Nanobody variants against a Lactobacillales DUF4649 domain-containing protein

Target, the DUF4649 domain-containing protein: MLEIHYSIGDSNEQVKTYEKASDFVAAQYKEVPDLQDNYRVIKALIDGKEVQLEESSIGGLFTYLNTK

Starting nanobody, numbered sequentially along the chain: QVQLVESGGGLVQAGGSLRLSCAASGFTFSDGGRAWYRQAPGKQRELVAAIMASGMRWYADFVKGRFTISRGNAKNTVYLQMNSLSVEDTAVYYCATIIFDSGVRRYRYWGQGTQVTVSS

The predicted pose of the binder on its target:
């Protein structure tokens, strides 16, 4: 399970979950993606284990998951 | 510069099969996956299948079990094998790739599309 804690600008923290990391990657392939690339990632967890991102953004999370 | 060329479309009877190809050139950026989309007249373009840079595959619920996305071993070519086609699969099929620039931007490059027409 992928769990994404993110914010839009200075807004409150929001959480989005996906059954698998591949579901998130596919969602970003949609013509209108689920989450905008510039949303800030506060933390991301795969099966409860925090992922260490080079770029703490939805775009950075996508790059990490799409290329690893 | 990135170029994508789709081929393999045409007219096919319901229940039949087609194999679409997407040949890419100029693609040297990391992070690129390939995806197939389709657009029927009067409808929004929709994601059909994707193959991630990692090799992992994804399919929309409506095509699961009938279509298979794959990548050529030595070529920058991606395929969509479409089986058990129905009239509802009639659409222009597009190949696309997404390229990220340092995780901040997403660039999507599209082919011209290939028509798939399924007759009953």
């Amino acid at each position: 399970m992928l769990e994404i804690h993110y914010s839009i600008g200075d807004s409150n923290e929001q959480v989005k979950t996906y059954e698998k990391a591949s579901d998130f990657v596919a969602a970003q392939y949609k013509e209108v993606p689920d989450l905008q690339d510039n949303y800030r990632v506060i933390k991301a967890l795969i099966d409860g284990k925090e992922v260490q991102l080079e770029e703490s953004s939805i775009g950075g999370l996508f790059t990490y998951l799409n290329t690893k | 510069q990135v170029q994508l060329v789709e081929s393999g479309g045409g007219l096919v009877q319901a229940g039949g099969s087609l194999r679409l190809s997407c040949a890419a050139s100029g693609f040297t950026f990391s992070d690129g996956g390939r995806a197939w989309y389709r657009q029927a007249p009067g409808k929004q373009r929709e994601l059909v299948a994707a193959i991630m840079a990692s090799g992992m595959r994804w399919y929309a619920d409506f095509v699961k079990g009938r279509f298979t996305i794959s990548r050529g071993n030595a070529k920058n070519t991606v395929y969509l094998q479409m089986n058990s086609l129905s009239v509802e699969d009639t659409a222009v099929y597009y190949c696309a790739t997404i390229i990220f620039d340092s995780g901040v931007r997403r660039y999507r490059y599209w082919g011209q599309g290939t028509q798939v027409t399924v007759s009953s």

All structures described here, and all gains, losses and neutral effects, are computational estimates and were not measured.

1. The first variant of the starting design, which served as the reference, carried Asp31→Leu + Trp58→Met + Ile98→Gln + Arg106→His. Asp31 in CDR1 had no stable contact, Trp58 in CDR2 rested on target Ala26, and Ile98 in CDR3 lay against target Tyr29. Arg106, also in CDR3, formed a salt bridge with target Asp37, touched target Pro33 and hydrogen-bonded to the backbone of target Gln28. The result was predicted to be a poorer binder than the reference. It could not be placed reliably on the target, and no single swap could be blamed.

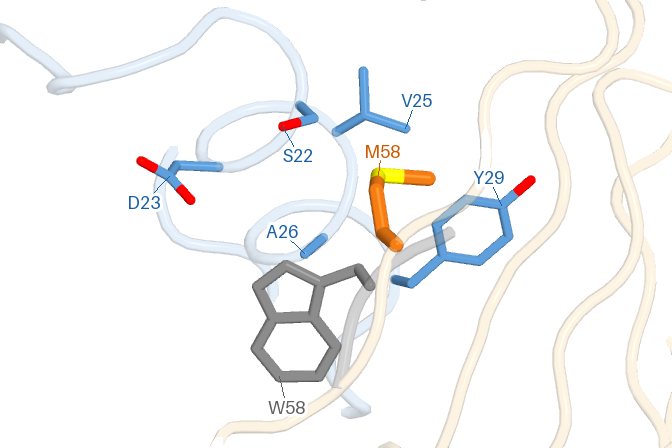
Trp58→Met near target Ser22, Asp23, Ala26 and Tyr29, with the old side chain in gray, the new one in orange and target residues in blue. Throughout, dashed lines are the polar contacts of just the one model drawn; the text goes by what most predictions agree on, which may be fewer bonds.

2. Met56→Trp enlarged a CDR2 residue that lay against target Ser22. The swap was predicted to leave the nanobody about as able to bind, and was not kept. Trp56 reached target Ala21 as well as Ser22, and CDR3 gained contacts, while binder Ala50 lost target Tyr29. The position apparently had room for a large ring without profiting from it.

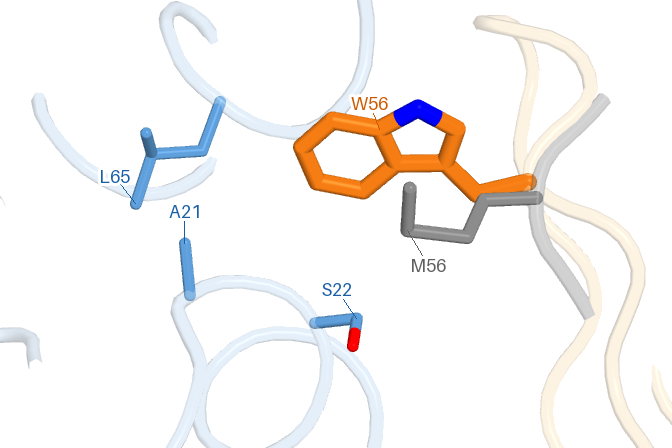
Met56→Trp with target Ala21, Ser22 and Leu65.

3. Trp58→Phe put a smaller aromatic ring at the position covering target Ala26. The variant's affinity was estimated to be lower than that of the reference. No dependable binding geometry emerged. Since this swap stood alone, it suggested that the site needed more than aromatic character, perhaps tryptophan's broader surface or its ring NH.

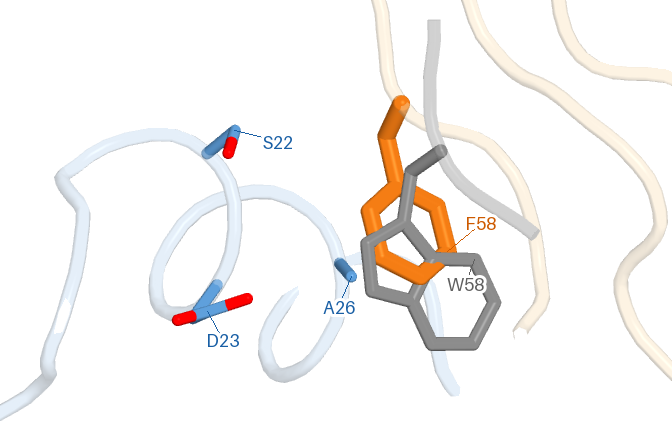
Trp58→Phe with target Ser22, Asp23 and Ala26.

4. Gly33→Val + Arg106→Lys changed a CDR1 glycine that grazed target Tyr29 and Asn66, along with the arginine paired with target Asp37. Grafting these onto the reference was predicted to loosen its grip. The bound arrangement was uncertain. Valine may have crowded a close approach to the target, or lysine may have kept the charge without matching arginine's hydrogen bonds.

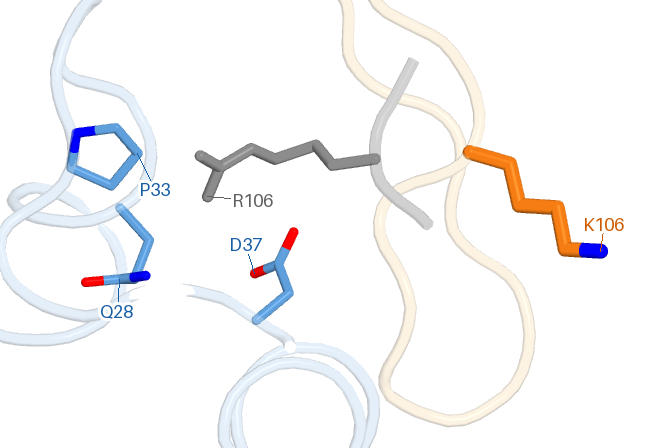
Arg106→Lys, laid onto the reference's pose, with target Gln28, Pro33 and Asp37.

5. Arg106→Asn placed a short, neutral amide where arginine had reached target Gln28, Pro33 and Asp37. This was computed to be a better binder and became the reference. Asn106 gave up the salt bridge but hydrogen-bonded to target Asp37 and Thr63 and sat against target Phe62. Binder Ala53 took over from Ser54 in bonding to the backbone of target Asn66, and binder Ile98 replaced Phe100 against target Phe62. The gain may have come from this wider resettling as much as from the amide itself.

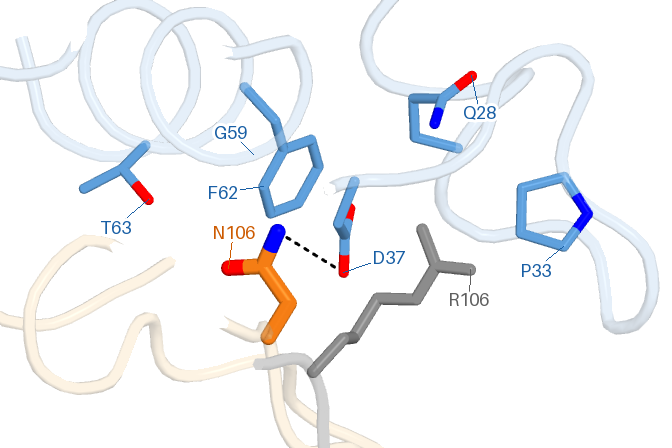
Arg106→Asn with target Gln28, Pro33, Asp37, Phe62 and Thr63.

6. Gly33→Arg + Ile98→Val + Asn106→Ser + Arg108→Lys altered the glycine near target Tyr29, the isoleucine on target Tyr29 and Phe62, and the asparagine bonded to target Asp37 and Thr63. Arg108 in CDR3 had hydrogen-bonded to the backbone of target Tyr29 and Lys30. The swaps were expected to leave the nanobody far less able to bind. No trustworthy complex was obtained. Trimming several contacting side chains while adding bulk at position 33 plausibly spoiled the fit.

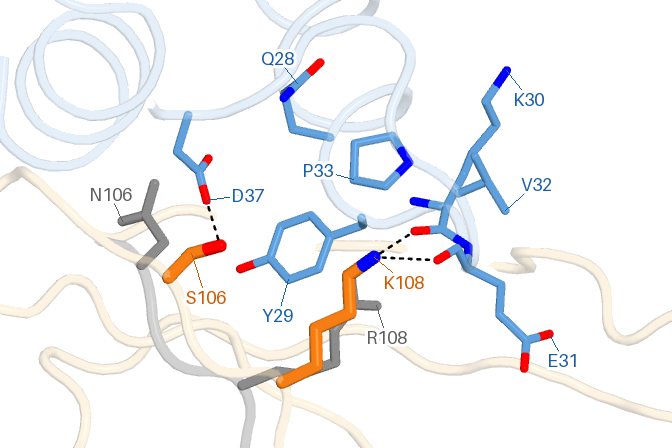
Arg108→Lys and Asn106→Ser with target Gln28, Tyr29, Lys30 and Asp37.

7. Ile98→Glu + Gly103→Tyr replaced the isoleucine against target Tyr29 and Phe62 and a CDR3 glycine that skimmed target Glu55. Affinity was estimated to be lower than the reference's. The variant's position on the target was unresolved. Burying a carboxylate beside aromatic rings is generally costly, which made Glu98 a reasonable suspect, although Tyr103 may have contributed.

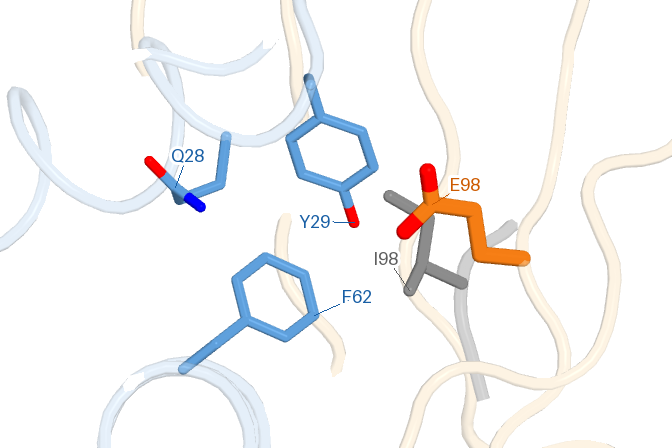
Ile98→Glu with target Gln28, Tyr29 and Phe62.

8. Arg34→Asn + Gly103→Ser involved residues with only marginal contacts, Arg34 in CDR1 with target Tyr29 and Gly103 with target Glu55. Adding the pair to the reference loosened its modelled grip. Ser103 made a backbone hydrogen bond with target Gly60, but the nanobody shifted. Binder Ala53 lost target Asn66 and Thr67, binder Ile98 lost target Phe62, and several contacts of the starting design returned. Undoing the arrangement seen in variant 5 may have outweighed the new bond.

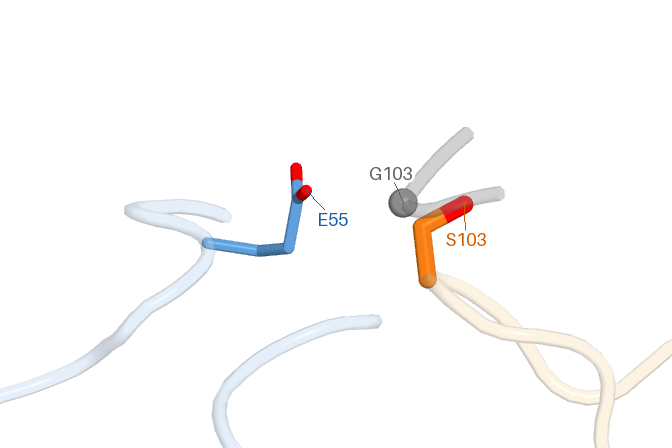
Gly103→Ser with target Glu55.

9. Gly32→Tyr added a ring to a CDR1 position that had only brushed target Asn66 and Thr67. The variant was predicted to be on par with the reference, which stayed in place. Tyr32 lay against target Thr67, and binder Gly33 gained a backbone hydrogen bond with target Asn66. Losses elsewhere may have cancelled these gains, as binder Arg45 and Trp110 no longer nestled against target Glu31, nor binder Asn106 against target Phe62.

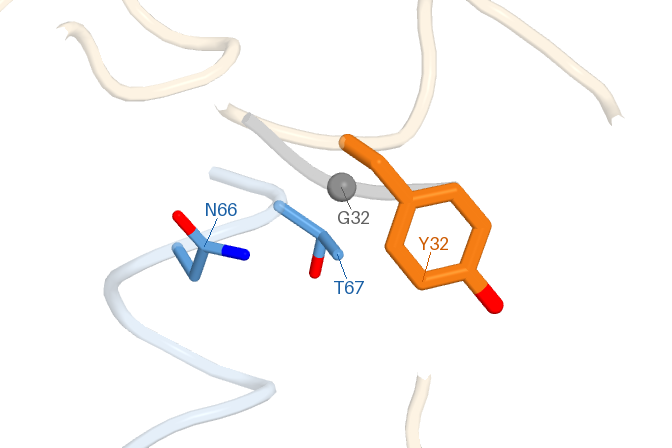
Gly32→Tyr with target Asn66 and Thr67.

10. The next variant combined Gly32→Leu + Ala35→Val + Phe100→Asn + Arg108→Ser. Gly32 had been near target Asn66 and Thr67, Ala35 against target Tyr29, Phe100 on target Gly59 and Thr63, and Arg108 bonded to the backbone of target Tyr29 and Lys30. The nanobody was predicted to be far less able to bind. With no credible placement to inspect, the cause stayed open: crowding at position 35 and loss of the ring or the arginine's bonds were all plausible.

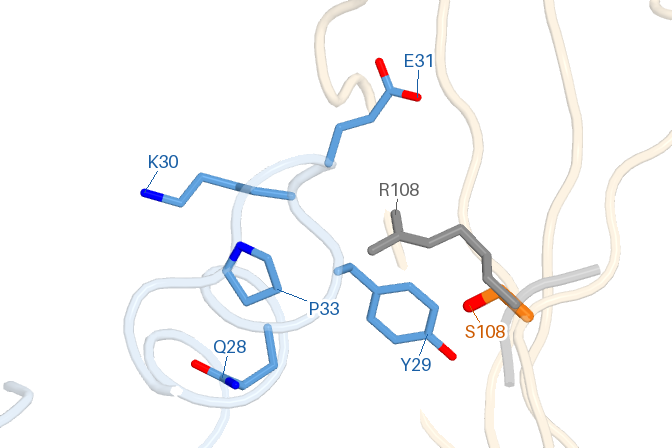
Arg108→Ser, laid onto the reference's pose, with target Gln28, Tyr29, Lys30 and Glu31.

11. Val104→Leu lengthened a CDR3 side chain in faint contact with target Asp37. Its estimated affinity was below that of the reference. Leu104 only grazed target Asp37, Asn38, Glu55 and Ser57. Binder Gly32 and Ala53 gained backbone hydrogen bonds, but binder Asn106 lost target Phe62 and Thr63, and binder Arg45 eased off target Glu31. Leucine may have disturbed the loop in this background without finding a firm contact of its own.

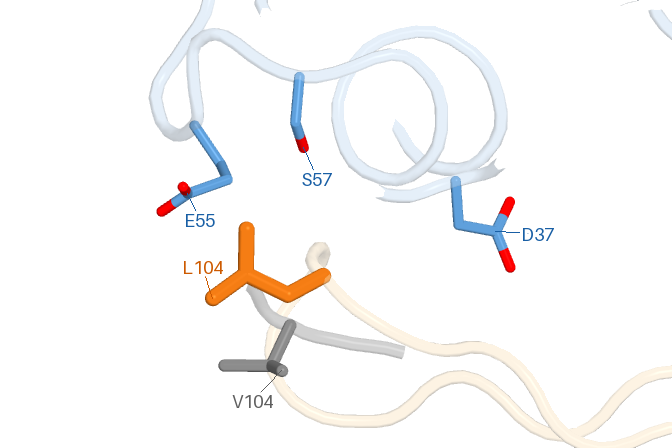
Val104→Leu with target Asp37, Glu55 and Ser57.

12. Gly33→Leu + Arg34→Met + Ile98→Leu + Gly103→Leu reshaped the isoleucine on target Tyr29 and Phe62, along with residues lightly touching target Tyr29, Asn66 or Glu55. Grafting the set onto the reference was computed to loosen its grip greatly. The binding mode could not be established. This echoed the other variants that replaced Gly33 or Ile98 and suggested tight space around target Tyr29, though neither position was changed alone.

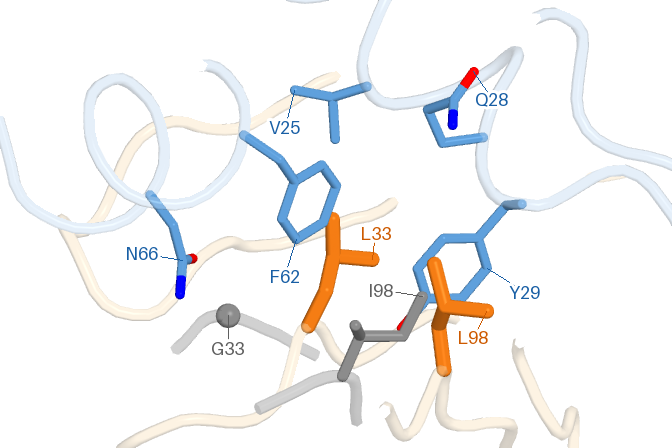
Ile98→Leu and Gly33→Leu with target Val25, Tyr29, Phe62 and Asn66.

13. Gly32→Tyr + Arg34→Met + Arg57→Thr + Val104→Leu changed residues at the fringe of the interface. Gly32 had brushed target Asn66 and Thr67, Arg34 target Tyr29, Arg57 in CDR2 target Ser22, and Val104 target Asp37. The variant was predicted to be a far better binder, and all four swaps passed into the reference. Tyr32 settled on target Thr67, while the other new side chains stayed peripheral. The CDR1 backbone gained hydrogen bonds from Asp31 to target Lys68 and from Gly33 to target Tyr29 and Asn66. Alone, Tyr32 had been neutral and Leu104 unfavorable, so the gain probably depended on removing one or both arginines, or on the combination seating CDR1 more closely.

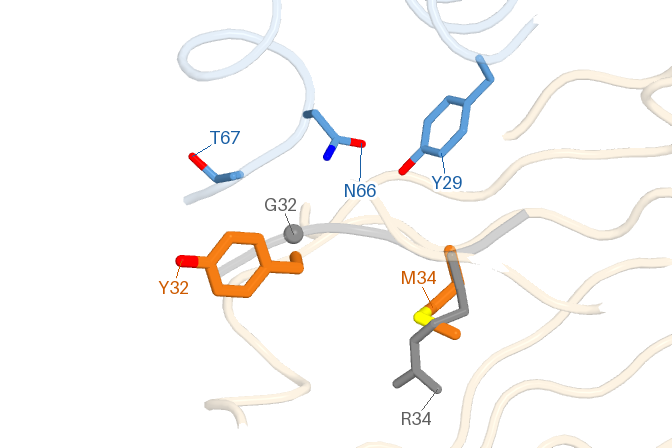
Gly32→Tyr and Arg34→Met with target Tyr29, Asn66 and Thr67.

14. Asp31→Asn + Asn106→Arg neutralized the residue whose backbone bonded to target Lys68 and returned arginine to a position that by then contacted only target Phe62. The pair was expected to leave the nanobody better able to bind, and was carried forward. Asn31 kept the backbone bond, while Arg106 regained the salt bridge to target Asp37 and the bond to target Gln28. Binder Met52 added contact with target Leu65, and binder Phe100 with target Asp37 and Gly59. Asn106 had already lost its hydrogen bonds, which might explain the contrast with variant 5, but Asn31 could also have supplied the gain.

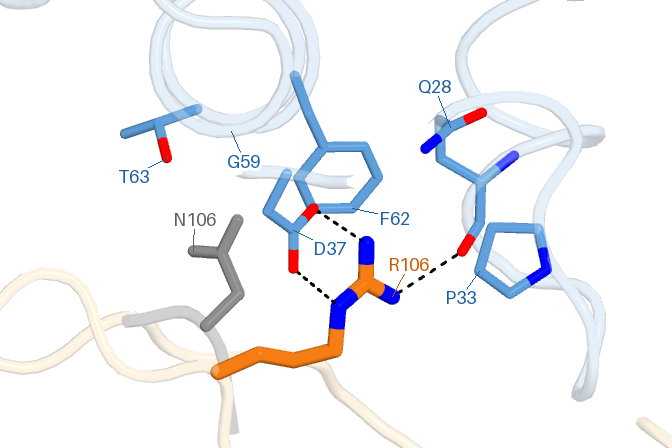
Asn106→Arg with target Gln28, Pro33, Asp37 and Phe62.

15. Trp58→Lys + Arg108→Tyr replaced the tryptophan that now covered target Ser22, Asp23 and Ala26 and hydrogen-bonded to that aspartate, plus the arginine bonded to the backbone of target Tyr29 and Lys30. Affinity was estimated to be far lower than the reference's. Lys58 reached the same patch and formed a salt bridge with target Asp23, but Tyr108 only skimmed target Gln28 and Lys30, and binder Trp110 lost target Glu31. The new charge pair apparently could not make up for the missing ring and hydrogen bonds.

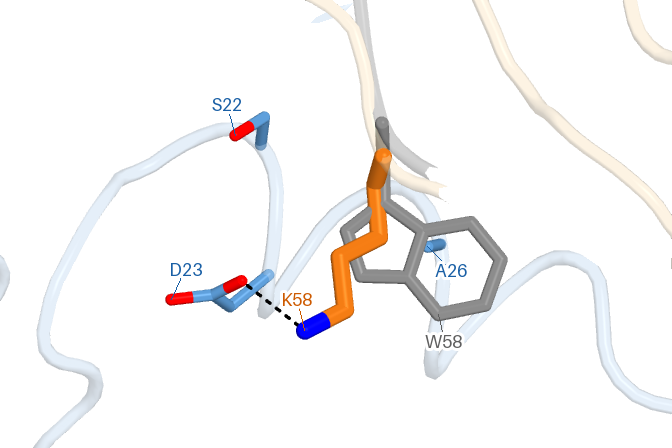
Trp58→Lys with target Ser22, Asp23 and Ala26.

16. Tyr32→Arg exchanged the ring on target Thr67 for a flexible, charged side chain. The swap sharply loosened the reference's predicted grip. Arg32 still touched target Thr67, but binder Asn31 and Ala53 both lost hold of target Lys68. Tyrosine may have helped organize the loops around the end of the target chain, and a positive charge near that lysine may have been unwelcome.

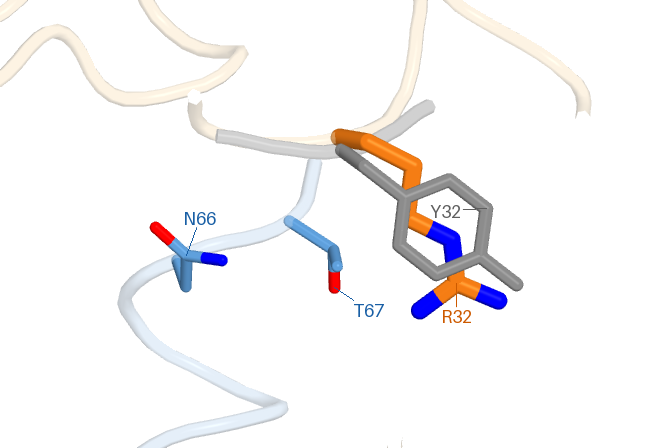
Tyr32→Arg with target Asn66 and Thr67.

17. Thr97→Tyr + Arg108→Tyr changed a CDR3 threonine in slight contact with target Tyr29 and the arginine bonded to the backbone of target Tyr29 and Lys30. This was computed to be a poorer binder than the reference. Tyr97 made no lasting contact, Tyr108 kept the hydrogen bonds this time, and binder Ala50 gained contact with target Tyr29. The contacts did not explain the decline.

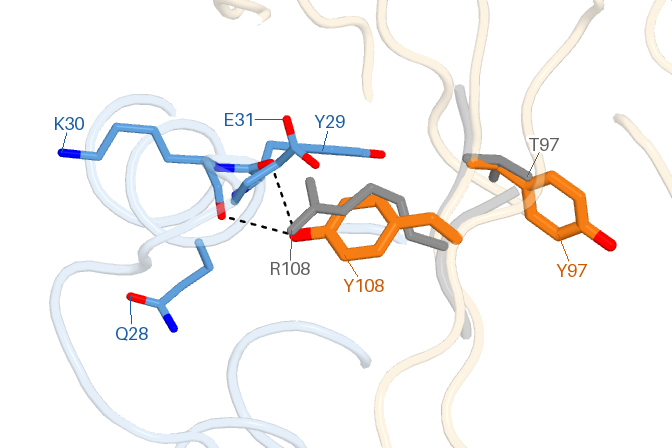
Arg108→Tyr and Thr97→Tyr with target Gln28, Tyr29, Lys30 and Glu31.

18. Asn31→Leu + Tyr32→His + Ser102→Pro + Gly103→Ser altered the CDR1 residues holding target Lys68 and Thr67, and two CDR3 residues without stable target contacts. The swaps were predicted to leave the nanobody far less able to bind. His32 stayed against target Thr67, but Leu31 lost the backbone bond to target Lys68, and Pro102 and Ser103 found no steady partner. Poorer seating of CDR1 was a plausible cause, though proline could also have constrained CDR3.

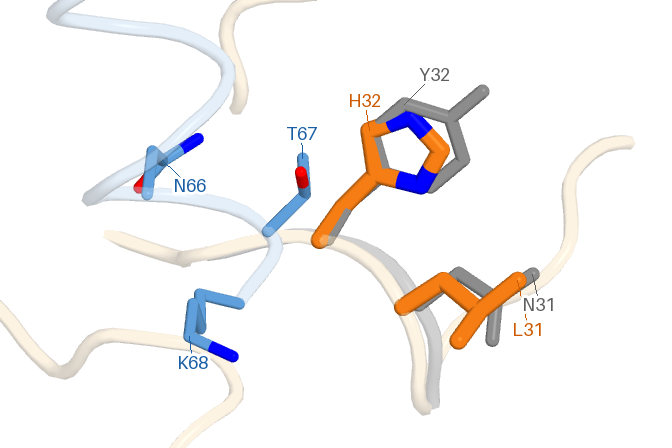
Asn31→Leu and Tyr32→His with target Asn66, Thr67 and Lys68.

The best design overall was variant 14, which had a confidently modelled interface and was predicted to bind far better than the start. Its net changes were Asp31→Asn + Gly32→Tyr + Arg34→Met + Arg57→Thr + Val104→Leu, position 106 having returned to arginine.

Final sequence: QVQLVESGGGLVQAGGSLRLSCAASGFTFSNYGMAWYRQAPGKQRELVAAIMASGMTWYADFVKGRFTISRGNAKNTVYLQMNSLSVEDTAVYYCATIIFDSGLRRYRYWGQGTQVTVSS

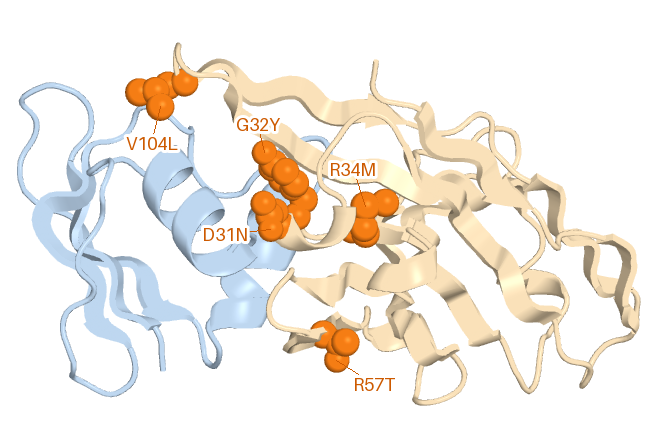
The whole final complex, with the target in pale blue, the binder in pale orange and side chains that differ from the start as orange spheres.

The predictions favored a binder that fitted closely around target Tyr29, using small residues at Gly33 and Ala35 and the hydrophobic surfaces of Ile98 and framework Tyr37 and Leu47. Binder Met52, Met56 and Trp58 covered the target helix from Ser22 to Ala26. Position 56 tolerated a larger ring, whereas position 58 preferred tryptophan even to phenylalanine. Binder Ile98 and Phe100 supplied nonpolar contact with target Phe62.

Around this core, the favored design used arginines with defined partners: Arg45 with target Glu31, Arg106 with target Asp37, and Arg108 with the backbone of target Tyr29 and Lys30. Position 106 seemed to depend on context, since asparagine did better in the starting background. Target Asn66 to Lys68 were held by backbone hydrogen bonds from binder Asn31, Gly33 and Ala53, with the ring of binder Tyr32 alongside. The peripheral binder positions 34 and 57 ended up uncharged, though neither was tested alone.

The predictions argued most directly against arginine at binder position 32 and a smaller ring at 58. Variants that added bulk at Gly33 or replaced Ile98 or Arg108 also always fared worse, although each carried other swaps too.